# Edits at the interface of a minibinder for an EF-hand domain-containing protein

How can one small protein surface satisfy two kinds of chemistry at once? The target is an EF-hand domain-containing protein from a Deltaproteobacteria bacterium, and the sequence shown may be one domain of it. The site offers greasy side chains that want to be shielded from water, and close by it carries charged groups that want partners of opposite sign. The binder is a 94-residue minibinder.

Every structure here, and every change in binding, comes from computation; none has been checked by experiment.

Target sequence: MSIIDLTNMAMEDTFEATILPKGEEAKLRLINIVTGTDKNNEAYMMPFFESVDDPYCKEFGDYLPLPNSDMSPKKLNDSKNRINSFLAAFDIDGSKEIVIEEVRGNEGWAILGIGTDQSDQPVNKISRYSSGQ

Starting binder sequence: MESEEEKRRRRKENIRKAIKILEEGREYHEENLPEEEASLEAIGDLVLSGKSKASDKYAKLDSNARRMLRVLLAAFAKTSDFDEFIEGLKKLAE

Here is the predicted structure of the unmutated complex.
Amino acid sequence: MSIIDLTNMAMEDTFEATILPKGEEAKLRLINIVTGTDKNNEAYMMPFFESVDDPYCKEFGDYLPLPNSDMSPKKLNDSKNRINSFLAAFDIDGSKEIVIEEVRGNEGWAILGIGTDQSDQPVNKISRYSSGQ
Amino acid sequence: MESEEEKRRRRKENIRKAIKILEEGREYHEENLPEEEASLEAIGDLVLSGKSKASDKYAKLDSNARRMLRVLLAAFAKTSDFDEFIEGLKKLAE
Repeated sequence: MSIIDLTNMAMEDTFEATILPKGEEAKLRLINIVTGTDKNNEAYMMPFFESVDDPYCKEFGDYLPLPNSDMSPKKLNDSKNRINSFLAAFDIDGSKEIVIEEVRGNEGWAILGIGTDQSDQPVNKISRYSSGQ
Repeated sequence: MESEEEKRRRRKENIRKAIKILEEGREYHEENLPEEEASLEAIGDLVLSGKSKASDKYAKLDSNARRMLRVLLAAFAKTSDFDEFIEGLKKLAE
């Protein structure tokens, strides 16, 4: 591949993002985890992902409410199960504080859905993490 | 809303950042994997999914810059050597 091939590429802001099909199992790379509190002061974490195999795929995240004593038993169980599935899928040690620099780049599998971002544009979402069993 | 001229400037800045990140990735590869060929593909893999300063800087790029680098590496990593790829990026950032 030559220098002229690179210079002939349209380098406009036209690397348009794509969306992977609903129901597809995809290999993902963890790129960031954002933490915070919602408007009810309940803690959460939001991991963000890229597709390993499709470079055009728009990055997307998941919303993981952290377990707390105010949750109903069902909500608490659902929260713990999803978090444990995330940690297992991406080979993250959940017994200690997560340091993003230590887990960034970890790869894992998940079944994807399609949702909308804050601008009502389509974006992938995590339907469920693949356990690796 | 960002004008077309502002988009071009940001794209060129992002290309320059990508060049620096790739050069850091090559240095890391040479220091830590000296018996392996430091091909563009190997350096690209290290930048995108490794545990290094280069991969850290990649993760901190904005999403358009990350996608640009992923797309360019997917298109050229197996067919361009590192220096040719870097020279091409430099011309795109002029």

On the target, M1, L6, M9 and F15 supply much of the grease, P55 and Y56 form a further surface, and D13, E50, E59, R29 and R104 bring charge. The starting binder is the first template. Each round makes one edit to the current template, which is replaced only when an edit is predicted to improve on it.

1. L92 sits on the binder's helix 5, against target residues L6 and T7. What happens if it becomes polar, as L92N? The edited design is expected to be a weaker binder than the template, so the template stays. N92 still touches L6 and its side chain gains a hydrogen bond to the backbone of I4, but the packing on T7 is gone. Probably a polar side chain is a poor substitute for leucine beside a greasy residue.

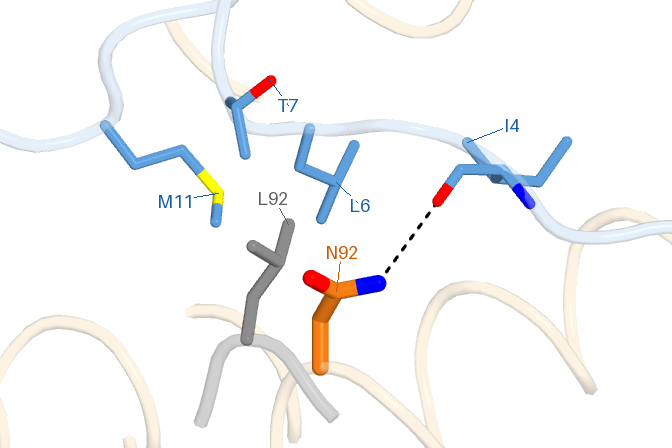
Close-up of L92N with target residues I4, L6, T7 and M11; the old side chain is gray, the new one orange and the target blue. The close-ups each come from a single predicted structure, whose polar contacts are dashed; the discussion ignores those that don't recur across predictions.

2. Y58, on helix 3, packs on the target's E50 and hydrogen-bonds to it. Y58F removes only the hydroxyl group; does that matter? Yes: the prediction is a weaker binder, and the template is kept. F58 has no steady contact with the target, and nearby R66 loses its salt bridge with E50. The likely reason is that phenylalanine has no hydroxyl with which to hold the acid.

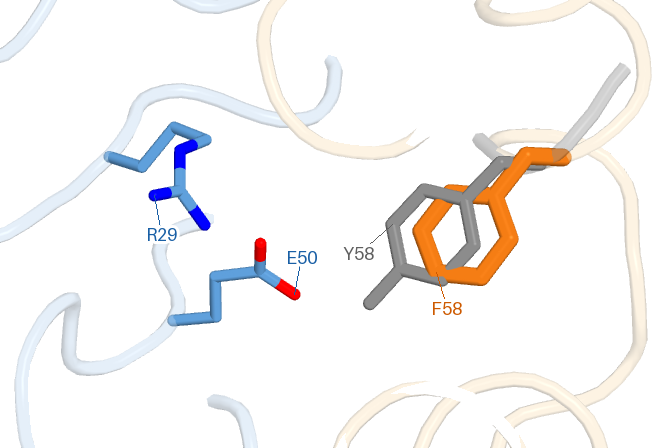
Close-up of Y58F with target residues R29 and E50.

3. A74, on helix 4, rests against the target's P55. Would a larger greasy side chain, A74L, do more there? It is expected to bind more weakly than the template, which remains in place. L74 still packs on P55, but the whole pose shifts: K51 loses its packing on V103, and R67 loses both its hydrogen bond to the backbone of F15 and its contact with A17. The added bulk may be what pushes the binder out of place.

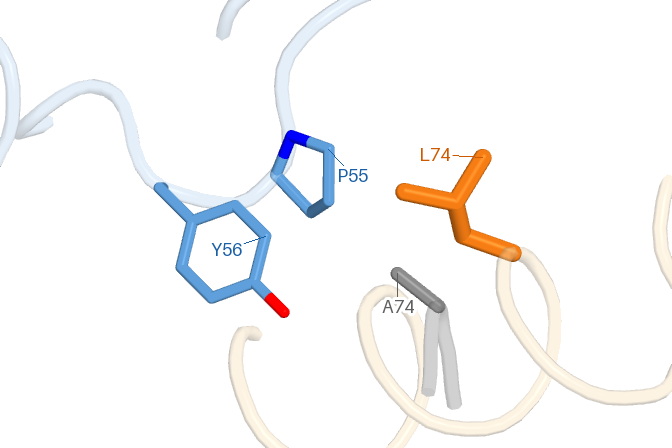
Close-up of A74L with target residues P55 and Y56.

4. F76, also on helix 4, lies across the target's M1, L6 and M9. Can a smaller, non-aromatic side chain cover the same ground in F76I? The computed answer is a weaker binder, and the edit is dropped. I76 makes only slight contact with L6 and no steady contact with M1 or M9. Isoleucine is probably too small to span this patch. M68 picks up packing on T7 and M11, evidently without making up the loss.

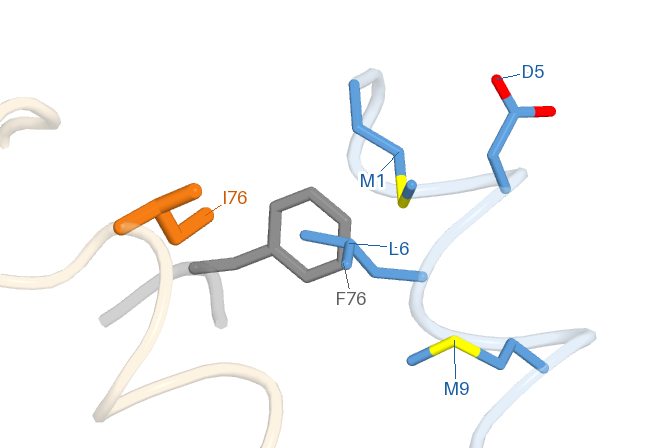
Close-up of F76I with target residues M1, D5, L6 and M9.

5. A75, next along helix 4, has no steady contact with the target. What does a long, positively charged side chain do there, as A75K? This design is expected to be a stronger binder than the template, and it becomes the new template. K75 packs on M9 and forms a salt bridge with D13, where alanine made neither contact. The gain plausibly comes from pairing opposite charges. It arrives even though R70 now lies near the target's R29, a like charge.

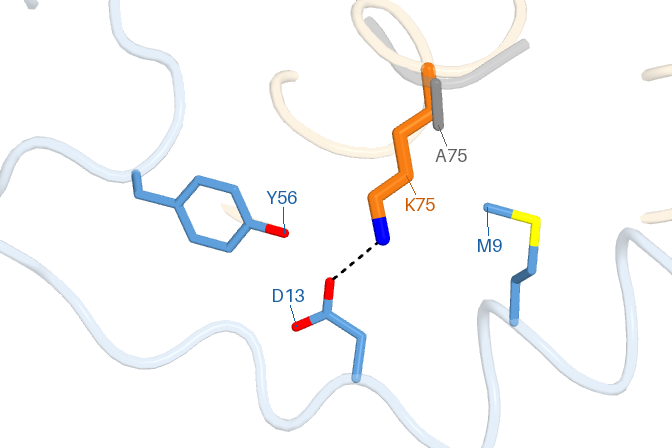
Close-up of A75K with target residues M9, D13 and Y56.

6. R70, on helix 4, forms a salt bridge with the target's E50, packs on E50 and P55, and hydrogen-bonds through its side chain to the backbone of P55 and C57. What if its charge is reversed, as R70E? The edit is expected to give a much weaker binder, and the template stands. No reliable bound arrangement is predicted, so there are no new contacts to read. An acid facing E50 would most likely repel it where arginine attracts it.

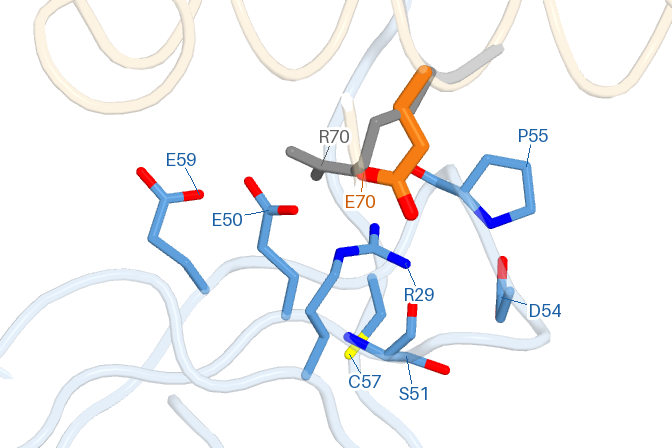
Close-up of R70E, laid onto the earlier design's pose, with target residues R29, E50, S51, D54, P55, C57 and E59.

7. In the current template F76 packs on L6 and M9. Does adding a hydroxyl to the ring, as F76Y, change anything? Hardly: the two designs are expected to bind about equally well, and the template is retained. Y76 covers L6 and M9 and also reaches M1, while K75 loses its packing on M9. Keeping the aromatic ring seems to be enough to hold this patch.

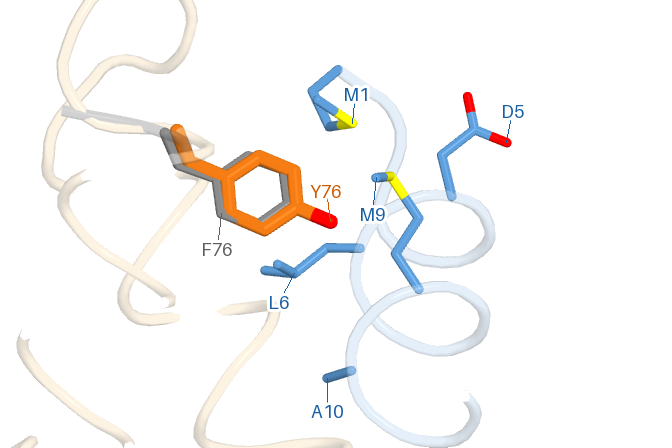
Close-up of F76Y with target residues M1, D5, L6, M9 and A10.

8. K75 now packs on M9 and pairs with D13. How does the opposite charge fare in K75E? It is predicted to be a weaker binder, so lysine stays. E75 loses both contacts and only grazes Y56. Glutamate cannot form a salt bridge with D13, and two negative charges would tend to repel each other. S63 does gain packing on E59.

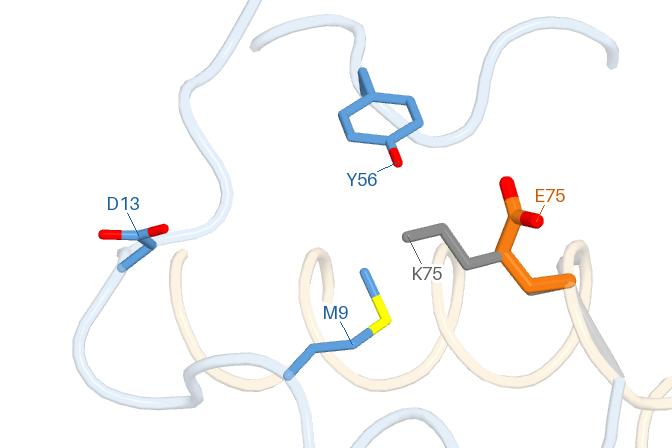
Close-up of K75E with target residues M9, D13 and Y56.

9. Could histidine, which is polar but often uncharged, take over from lysine in K75H? This too is expected to be a weaker binder than the template, which is kept. H75 still packs on M9 and gains a hydrogen bond to Y56, but the salt bridge with D13 disappears. The result suggests that a full positive charge near D13 is worth more than the new hydrogen bond.

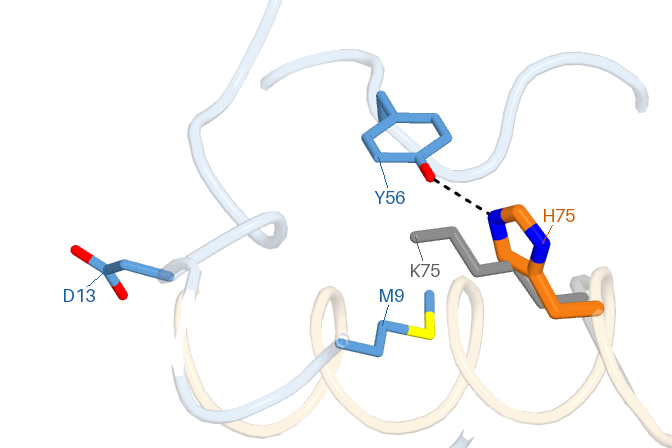
Close-up of K75H with target residues M9, D13 and Y56.

10. R66, on helix 4, forms salt bridges with the target's E50 and E59. Can a long but uncharged side chain replace it, as in R66M? The modelled outcome is a much weaker binder, and the template is unchanged. The prediction settles on no trustworthy pose, so the contacts of M66 are unknown. Methionine has no charge to offer two acids, which probably accounts for much of the loss.

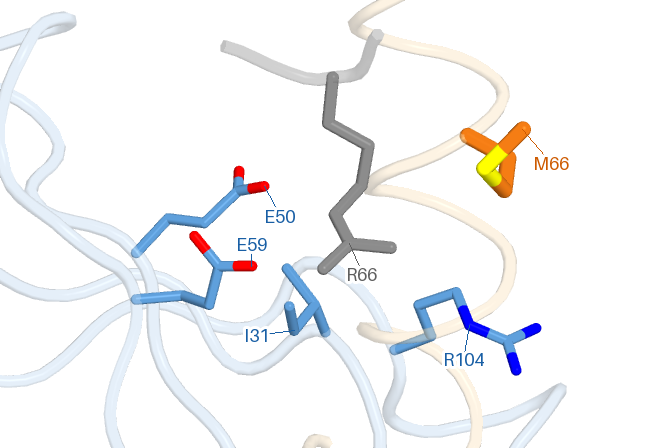
Close-up of R66M, laid onto the earlier design's pose, with target residues I31, E50, E59 and R104.

11. V71, on helix 4, nestles among the target's F15, P55 and Y56. What does one more carbon do in V71L? It is expected to be a much weaker binder, and valine is kept. L71 still packs on P55 and Y56 and adds L6 and A10, but it loses F15 and the pose shifts. R67 loses its contacts with F15, A17 and Y56. The longer side chain may simply not fit here, despite being just as greasy.

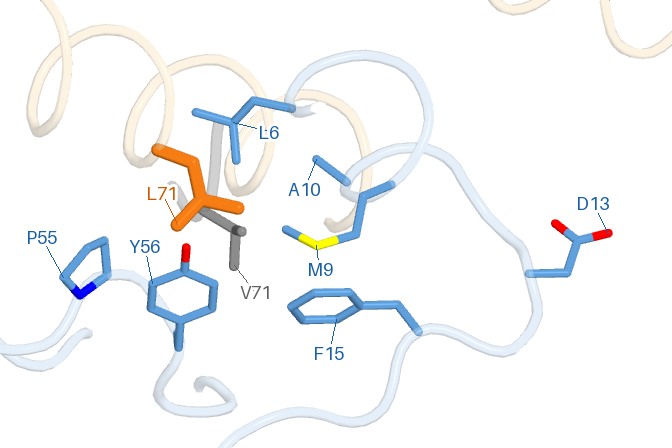
Close-up of V71L with target residues L6, M9, A10, D13, F15, P55 and Y56.

12. If R70 is cut back to no side chain at all, as R70G, what remains? The design is again expected to be a much weaker binder, and the template holds. As with R70E, no dependable pose emerges. Glycine has no side chain to pair with E50 or to reach the backbone of P55 and C57, which likely explains the loss. Glycine also tends to loosen helices, so the contacts may not be the whole story.

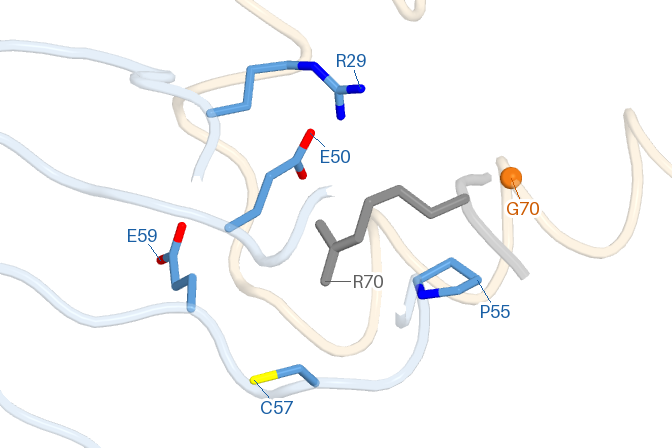
Close-up of R70G with target residues R29, E50, P55, C57 and E59.

13. T79 lies in a loop after helix 4, with no steady contact with the target. Could a large aromatic side chain find something to hold, as T79W? The prediction is a much weaker binder, and the edit is set aside. W79 only brushes M1, and L72 loses its packing on F15, while S49 gains a hydrogen bond to R29. These small changes do not explain so large a drop.

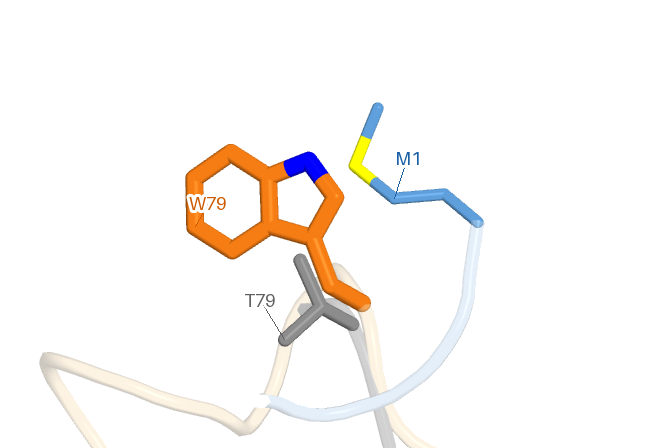
Close-up of T79W with target residue M1.

14. L69, on helix 4, also makes no steady contact with the target. What follows from a bulkier, aromatic side chain there, as L69F? It is expected to be a stronger binder than the template and becomes the new one. F69 does not touch the target either. Elsewhere, R70 gains a salt bridge with E59 and L48 packs on R29, while L48 loses a backbone hydrogen bond to R29 and K51 loses its packing on E102 and V103. With gains and losses mixed, the contacts leave the cause open.

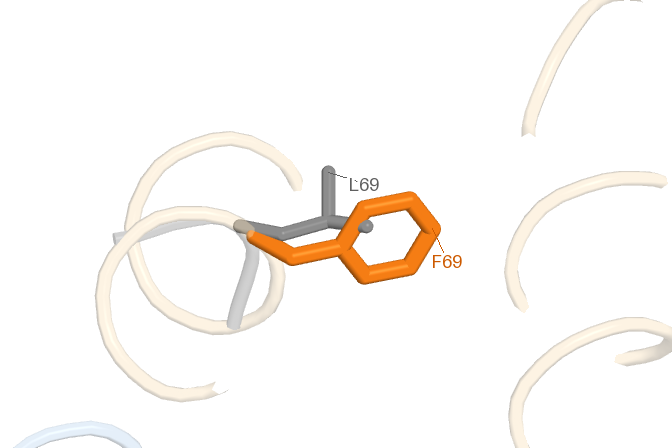
Close-up of L69F, with no target residue close enough to be drawn.

15. L48, on helix 2, now packs on the target's R29. Is a small polar side chain adequate there, as L48S? The result is expected to be a weaker binder, so L48 stays. S48 scarcely reaches R29, R11 loses its hydrogen bond to the backbone of A10, and R70 gives up its salt bridge with E59 and again sits near R29. Serine is probably too short to cover R29 as leucine does.

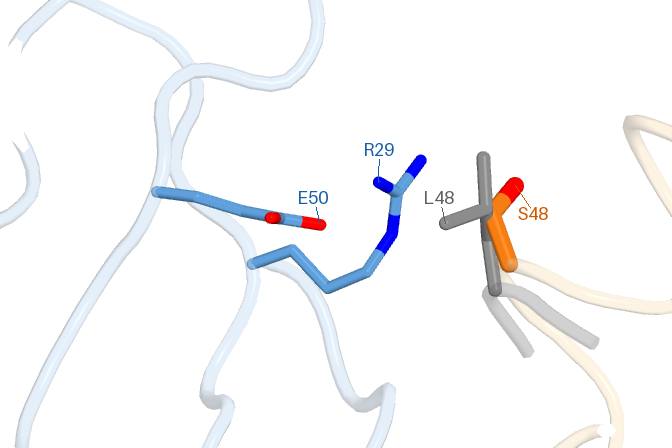
Close-up of L48S with target residues R29 and E50.

16. R70 now pairs with both E50 and E59, besides its contacts with P55 and C57. Might a large, greasy ring serve instead, as R70F? It is expected to be a much weaker binder, and the template survives. Once more no pose can be trusted. Phenylalanine has bulk but no charge, so it likely leaves the two acids without a partner.

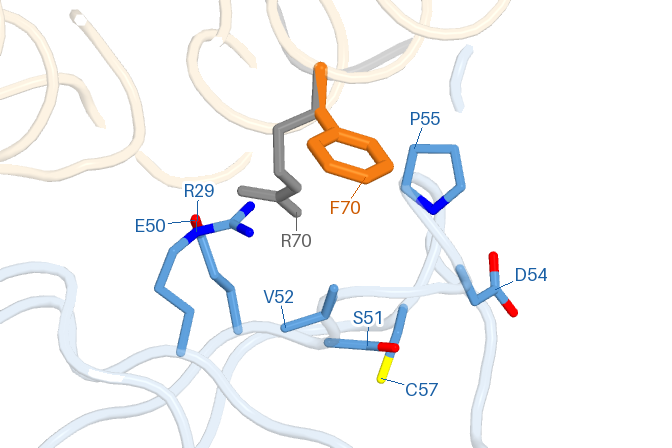
Close-up of R70F, laid onto the earlier design's pose, with target residues R29, E50, S51, V52, D54, P55 and C57.

The best design overall is therefore the starting binder with A75K + L69F, and it is expected to be a much stronger binder than the start.

Final binder sequence: MESEEEKRRRRKENIRKAIKILEEGREYHEENLPEEEASLEAIGDLVLSGKSKASDKYAKLDSNARRMFRVLLAKFAKTSDFDEFIEGLKKLAE

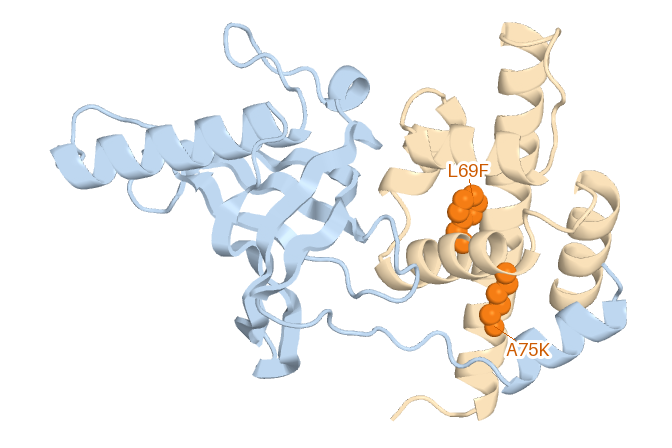
The whole final complex, with the target pale blue, the binder pale orange and the side chains that differ from the start shown as orange spheres.

What does this target want from a binder? The predictions favor helix 4 as the core of the interface. Position 70 should be arginine, facing E50 and E59: acid, glycine and phenylalanine all fail badly there. Position 66 also favors arginine over methionine, near the same acids. Position 75 favors lysine, close to D13, over alanine, histidine or glutamate.

Between these charges the surface must stay greasy and well fitted. Position 76 wants an aromatic ring over M1, L6 and M9, and phenylalanine and tyrosine serve about equally. Position 71 favors valine over leucine, and position 74 favors alanine over leucine, so extra bulk is a risk there. Away from helix 4, leucine is preferred to asparagine at 92 and to serine at 48, and Y58 appears to need its hydroxyl near E50.

Two lessons carry more doubt. Phenylalanine at 69 helps and tryptophan at 79 hurts, yet neither effect is explained by contacts with the target. Above all, the predictions advise against placing negative charge beside D13 or E50, and against giving up the arginines that face the target's acids.